Interviewer: The target is a cellulose binding domain-containing protein from Luedemannella.

Target sequence: MRHTTIRGLAAAAVAGLAAVSIAPSPAVAATPAITCEYILWAKWRGGFGADIEVRNTGPAISNWVVRWSFDHPTTVVTTWNAVLTQTPDQVATATSVPWNTTLATNALLRFGWSAVAAVTEVPTDLTVNGVPC

Starting minibinder: NKLTKKILKKFLINMFEAFKELVKAIKKGGDISKVLSKFNDEFKKLFKEAYEKLEKSGNENEDDVLEKLATFHAEFIKKMEKEAESQ

The predicted pose of the binder on its target:
Amino acid sequence: MRHTTIRGLAAAAVAGLAAVSIAPSPAVAATPAITCEYILWAKWRGGFGADIEVRNTGPAISNWVVRWSFDHPTTVVTTWNAVLTQTPDQVATATSVPWNTTLATNALLRFGWSAVAAVTEVPTDLTVNGVPC
Amino acid sequence: NKLTKKILKKFLINMFEAFKELVKAIKKGGDISKVLSKFNDEFKKLFKEAYEKLEKSGNENEDDVLEKLATFHAEFIKKMEKEAESQ
Repeated sequence: MRHTTIRGLAAAAVAGLAAVSIAPSPAVAATPAITCEYILWAKWRGGFGADIEVRNTGPAISNWVVRWSFDHPTTVVTTWNAVLTQTPDQVATATSVPWNTTLATNALLRFGWSAVAAVTEVPTDLTVNGVPC
Repeated sequence: NKLTKKILKKFLINMFEAFKELVKAIKKGGDISKVLSKFNDEFKKLFKEAYEKLEKSGNENEDDVLEKLATFHAEFIKKMEKEAESQ
């Protein structure tokens, strides 16, 4: 009978042992340092509103970049707590504003927008600083 | 129409009161990101209330009203962020 439930034990407690990074430990399911939640808080006929929440349990990050794709034509109308830009109709990028450039350990980043769109779906490709969440 | 005006009036009154309180928090050195998130939580609450009332009344002018609420919200956010920038 195997202990198949491996919990994300942080290697921080064995920092001195972690200095020996030659051989990786057996597969331990680490708790992701960055997690995201996409919150579609409203959808009406001509548009929608959404938030993204990012939680950091790892080292502080600065000048964060959150990136995702809209699966349908979307025009962002209002943004808060971020500078949001779009490539032609598909890829969205959110970057920090002066008051949230650092996402500290155990901090929550929340930004959001409202947009014009006939349909919208929850993205499946969210990344923070290039790391899938 | 009378329902539309009532919804817009309630929205504007409540958003303006929230705006004033949250600008005070910014001026006293509050966490700007949390203040803006709290302001946006109030917007989402009022937006949901408006949506539900419009749905119950049969969708007349629903998109137009909701678009106006989003436009008002954009104006409030612009002013909040300008205040935050001045800190």

Designer: All structures and outcomes here are computed predictions, not laboratory measurements.

Interviewer: In the binder, Phe47 on helix 2 packs against target Trp41, Ala42 and Trp44, and His73 on helix 3 against target Trp80. Does p.Phe47Gln + p.His73Asp leave binding unchanged?

Designer: No, predicted binding drops sharply, and the binder has no reliable placement. Losing ring contacts with the tryptophans may be responsible, but this step cannot separate the substitutions.

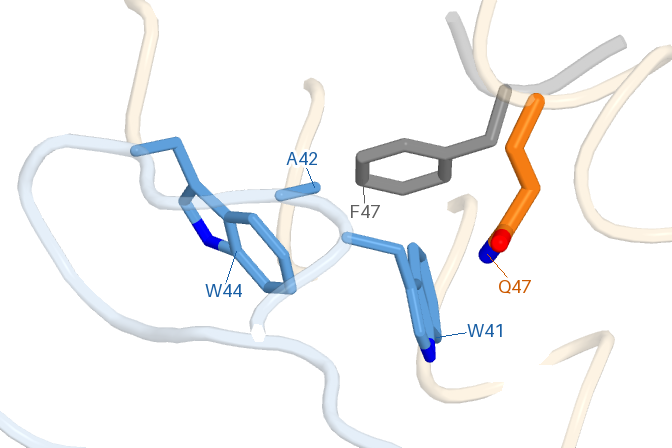
Binder p.Phe47Gln, overlaid on the baseline pose near target Trp41, Ala42 and Trp44, with the old side chain gray, the new one orange and target residues blue. These views use one predicted model apiece and draw its polar contacts as dashes; the discussion ignores those that don't recur across predictions.

Interviewer: Binder Glu81, on helix 3, rests against target Trp99. Does p.Glu81Ser favour or disfavour binding?

Designer: It disfavours predicted binding. Serine only grazes target Thr79, Trp80 and Trp99, probably being too short to pack there. Farther away, binder Phe47 loses target Trp41, and binder Tyr51 and Leu66 lose target Trp44.

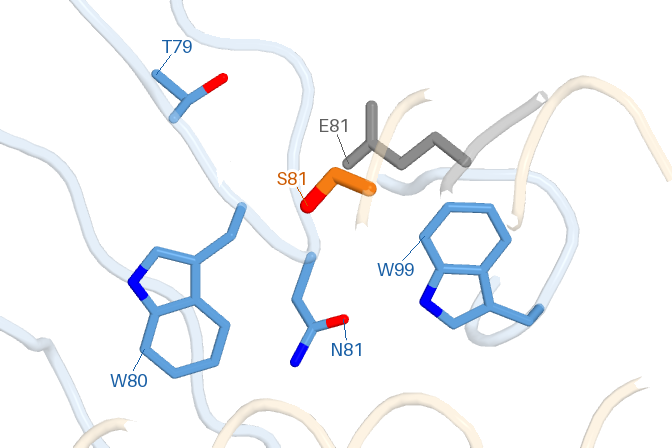
Binder p.Glu81Ser with target Thr79, Trp80, Asn81 and Trp99.

Interviewer: Binder Ala84 also touches target Trp99. Does p.Ala84Ile improve binding, or is it a liability?

Designer: Neither; it's predicted to be about neutral. Isoleucine packs on the same tryptophan, and its extra bulk apparently adds little. The starting design remains the baseline.

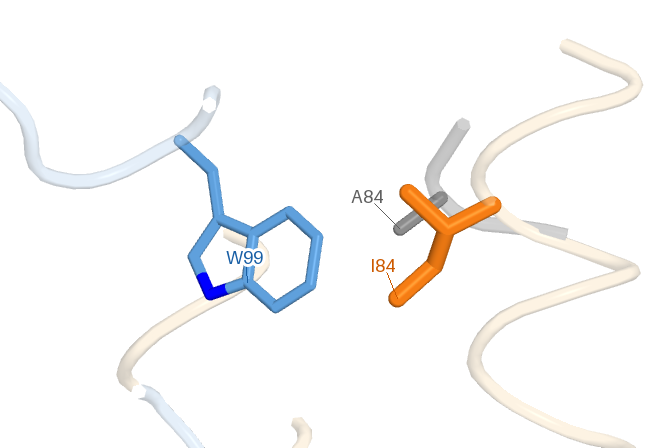
Binder p.Ala84Ile with target Trp99.

Interviewer: Should I prioritize p.Phe47Gln + p.Glu55Asp? Binder Phe47 sits against target Trp41, Ala42 and Trp44, while binder Glu55 makes no lasting contact.

Designer: No, predicted binding falls steeply, with no trustworthy pose. Both variants containing Gln47 behave this way, which suggests that a polar amide suits this aromatic patch poorly, though neither isolates it.

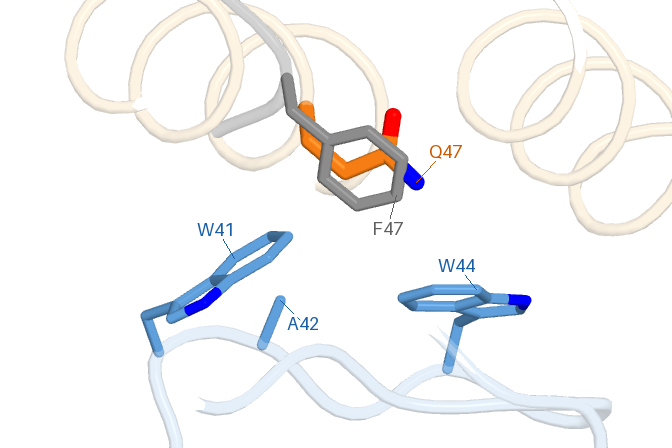
Binder p.Phe47Gln, overlaid on the baseline pose near target Trp41, Ala42 and Trp44.

Interviewer: Binder Asp63, on helix 3, packs and forms a salt bridge with target Arg45, and binder Glu81 leans on target Trp99. Does p.Asp63Gly + p.Glu81Tyr leave binding unchanged?

Designer: No, computed binding goes far down, and the complex becomes uncertain. Glycine cannot form the salt bridge and tends to loosen helices, while tyrosine may be too bulky. Either could be responsible.

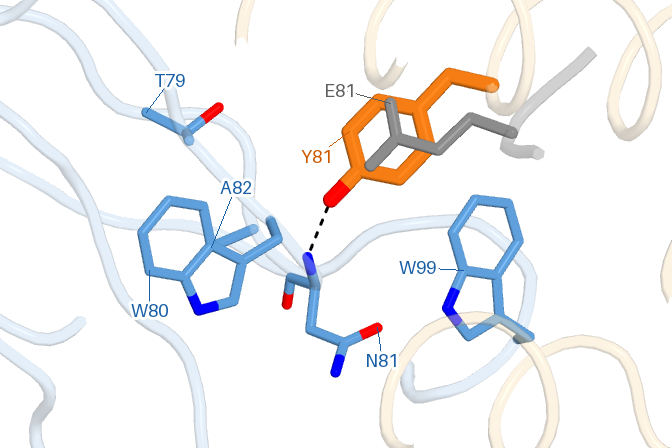
Binder p.Glu81Tyr with target Thr79, Trp80, Asn81, Ala82 and Trp99.

Interviewer: Comment on whether p.Glu81Lys, which reverses the charge lying against target Trp99, favours or disfavours binding.

Designer: It strongly disfavours binding in the prediction. Lysine hydrogen-bonds to target Thr79 and to the backbone of target Thr79 and Ala82, but no longer packs on Trp99. The new bonds apparently don't replace glutamate's fit.

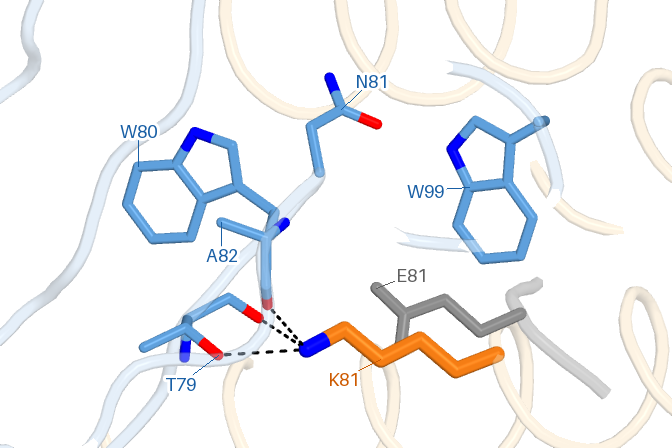
Binder p.Glu81Lys with target Thr79, Trp80, Asn81, Ala82 and Trp99.

Interviewer: Binder Asn40, on helix 2, contacts target Trp80, and binder Glu81 contacts target Trp99. Is p.Asn40Ile + p.Glu81Ile an improvement or a liability?

Designer: It's a major predicted liability, leaving no dependable binding mode. A neighbouring tryptophan doesn't guarantee that a hydrophobic side chain will fit, although I can't apportion the loss.

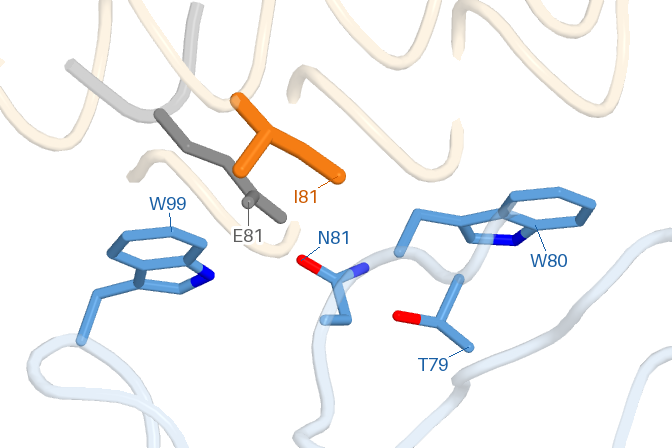
Binder p.Glu81Ile with target Thr79, Trp80, Asn81 and Trp99.

Interviewer: Binder Lys48, on helix 2, has no stable target contact, and binder Ala70, on helix 3, just brushes target Thr78 and Ser114. Should I prioritize p.Lys48Ser + p.Ala70Ile?

Designer: Yes, predicted binding rises, and this pair enters the baseline. Ile70 packs on target Trp44 and Ser114, while Ser48 still makes no steady contact. Binder Glu81 gains a hydrogen bond to the backbone of target Asn81, though binder Phe47 loses target Trp41. Isoleucine plausibly fills space that alanine leaves empty, but its contribution isn't isolated.

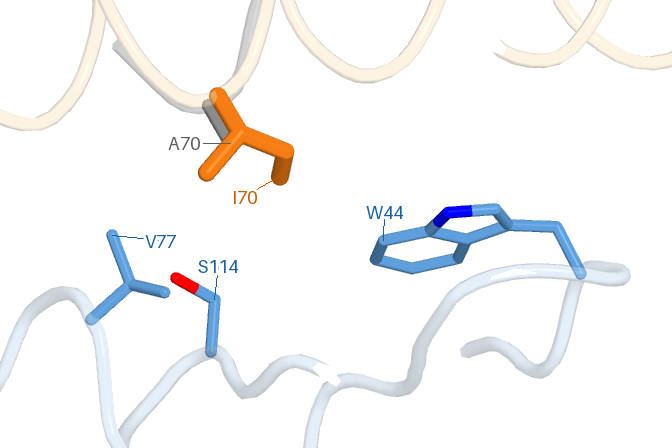
Binder p.Ala70Ile with target Trp44, Val77 and Ser114.

Interviewer: On binder helix 2, Asp41 forms a salt bridge with target Arg110, and Phe43 packs on target Trp41. Does p.Asp41Ser + p.Phe43Ile leave binding unchanged?

Designer: No, modelled binding is much weaker. Neither new residue holds a contact with the target. A charge pair and an aromatic contact disappear together, so either loss may matter.

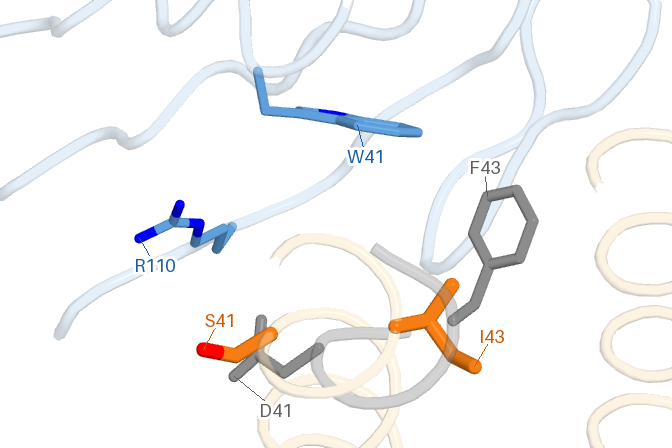
Binder p.Asp41Ser + p.Phe43Ile with target Trp41 and Arg110.

Interviewer: Binder Tyr51, on helix 2, lies against target Trp44. Does p.Tyr51Phe favour or disfavour binding?

Designer: Neither; predicted binding is about the same, so the baseline keeps tyrosine. Phenylalanine still packs on Trp44, suggesting that the hydroxyl is dispensable in this design.

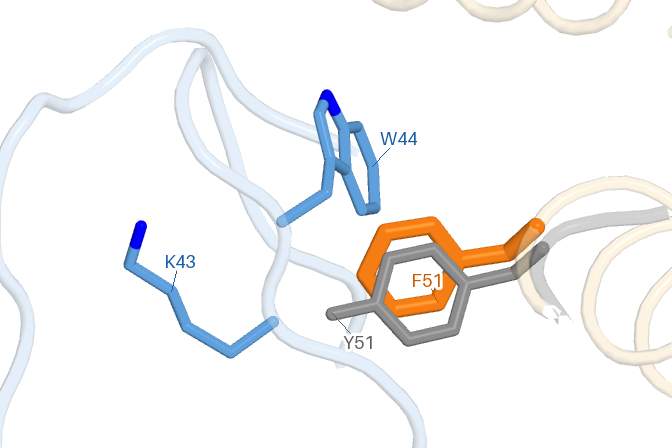
Binder p.Tyr51Phe with target Lys43 and Trp44.

Interviewer: Binder Asn40 touches target Trp80, and binder Ala74, on helix 3, touches target Thr78. Does p.Asn40Pro + p.Ala74Ser improve binding, or is it a liability?

Designer: It's a large predicted liability, and the binder docks differently. Pro40 loses contact, while Ser74 packs on target Val77 and hydrogen-bonds to its backbone. Proline may distort helix 2, but serine could also contribute.

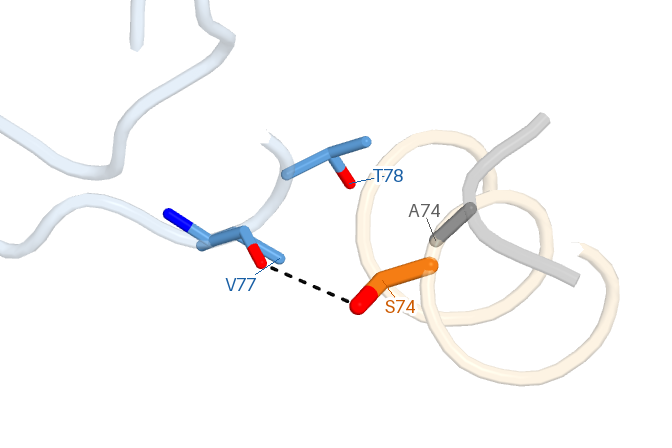
Binder p.Ala74Ser with target Val77 and Thr78.

Interviewer: In the baseline, binder Phe47 packs on target Ala42 and Trp44. Should I prioritize p.Phe47Leu?

Designer: No, expected binding falls a long way. Leucine scarcely reaches target Trp41 and Ala42. Binder Leu66 also loses target Trp44, and binder Ile70 loses target Ser114, despite new packing around target Trp80, Pro98 and Trp99. Taken with the glutamine variants, this suggests the position needs a broad ring as well as hydrophobicity.

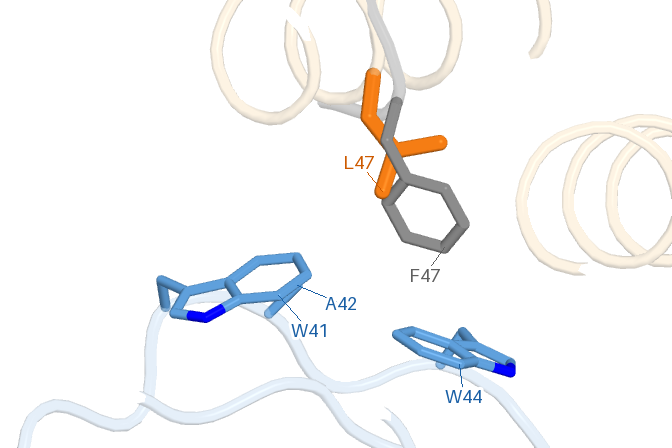
Binder p.Phe47Leu with target Trp41, Ala42 and Trp44.

Interviewer: Binder His73 packs against target Trp80. Does p.His73Asp alone leave binding unchanged?

Designer: No, predicted binding goes up, and Asp73 joins the baseline. It only skims target Thr78, but binder Ser37 now packs on target Trp80, and binder Asn40 hydrogen-bonds to that tryptophan. Binder Phe47 regains target Trp41 while losing Ala42, and binder Glu81 loses its bond to target Asn81. The smaller residue may let helix 2 settle against Trp80. This also points toward Gln47 as the trouble in the first step, although the baseline differs.

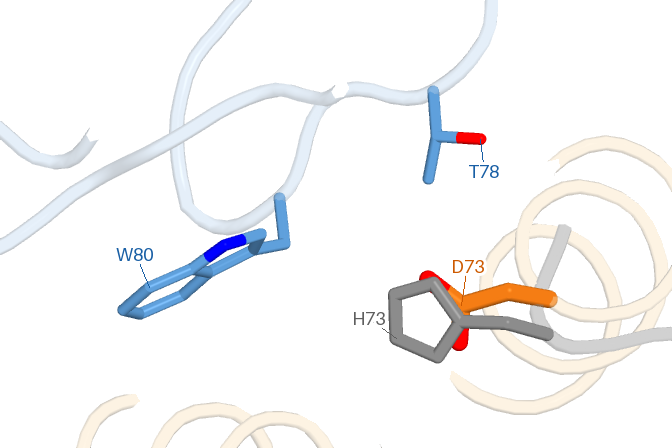
Binder p.His73Asp with target Thr78 and Trp80.

Interviewer: Binder Glu81 still packs on target Trp99. Does p.Glu81Trp favour or disfavour binding?

Designer: It heavily disfavours computed binding, and no convincing pose emerges. The large ring may not fit. Since serine and lysine also fare worse, glutamate's particular shape and charge seem to suit this spot, though the contacts don't fully explain why.

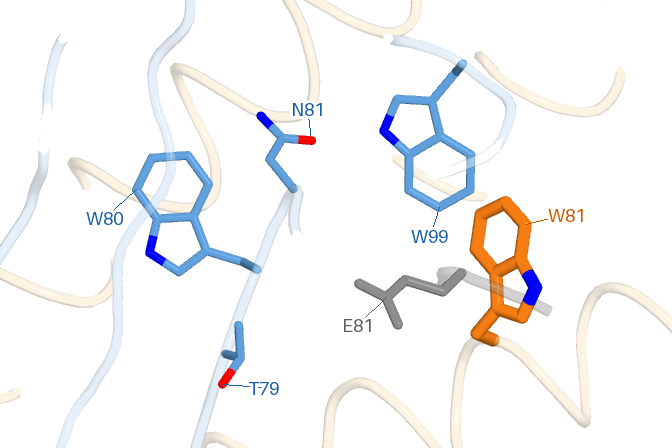
Binder p.Glu81Trp, overlaid on the baseline pose near target Thr79, Trp80, Asn81 and Trp99.

Interviewer: Binder Asn40 now packs on and hydrogen-bonds to target Trp80, and binder Tyr51 contacts target Trp44. Is p.Asn40Ile + p.Tyr51Phe an improvement or a liability?

Designer: It's a severe liability in the prediction. Ile40 keeps the packing but cannot make the hydrogen bond, and Phe51 slips off Trp44. Binder Ser37 loses target Trp80, and binder Glu67 loses target Val116, while some packing appears elsewhere. Phe51 alone is neutral on the earlier baseline, so I suspect Ile40, without proof.

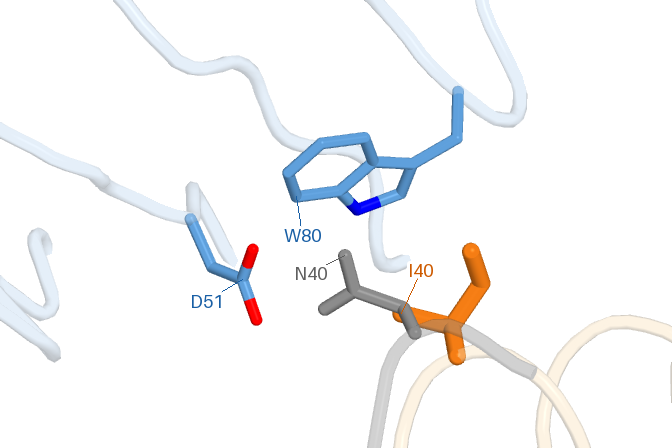
Binder p.Asn40Ile with target Asp51 and Trp80.

Interviewer: Binder Ala74 sits against target Thr78. Should I prioritize p.Ala74Asn?

Designer: No, predicted binding falls greatly, and the binder's position becomes unreliable. This close contact probably suits a small nonpolar side chain, which also fits the variant containing Ser74.

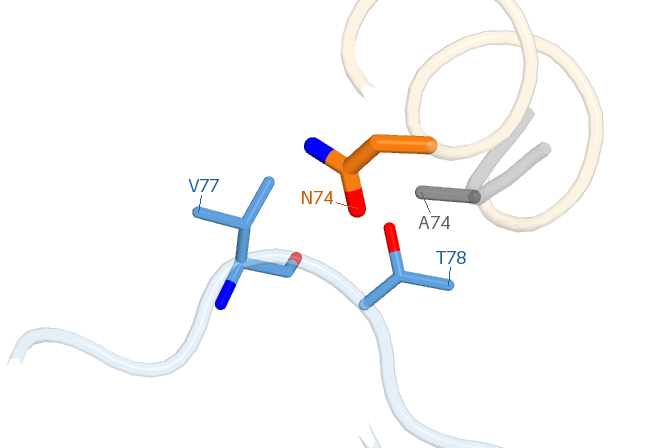
Binder p.Ala74Asn with target Val77 and Thr78.

Interviewer: Which design comes out best overall?

Designer: The one carrying p.Lys48Ser + p.Ala70Ile + p.His73Asp. It is predicted to bind far better than the start, with a confidently modelled interface.

Final sequence: NKLTKKILKKFLINMFEAFKELVKAIKKGGDISKVLSKFNDEFKKLFSEAYEKLEKSGNENEDDVLEKLITFDAEFIKKMEKEAESQ

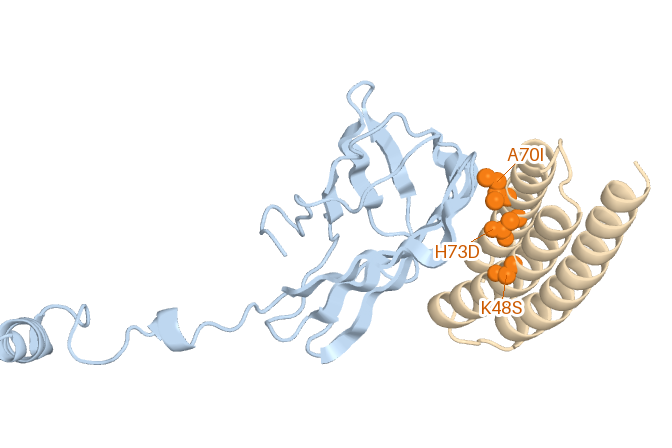
The final complex, with the target pale blue, the binder pale orange and side chains that differ from the start as orange spheres.

Interviewer: What does this target want from a binder?

Designer: The predictions favour covering its tryptophans. Binder Phe43 and Phe47 meet target Trp41, while binder Phe47, Tyr51, Leu66 and Ile70 surround target Trp44. The evidence for a ring is strongest at position 47, and position 51 can take tyrosine or phenylalanine, at least alongside Asn40.

Target Trp80 is held by binder Ser37, Ile77 and a hydrogen-bonding Asn40, with aspartate preferred over histidine at binder position 73. Target Trp99 is covered by binder Ile32, Leu36, Glu81 and Ala84, the last of which tolerates isoleucine. The best design also keeps salt bridges from binder Asp41, Lys44 and Asp63 to target Arg110, Asp51 and Arg45 respectively, though none is tested alone.

The predictions argue against replacing binder Phe47 or Glu81, putting a larger polar residue at binder position 74 and, less certainly, placing isoleucine or proline at binder position 40.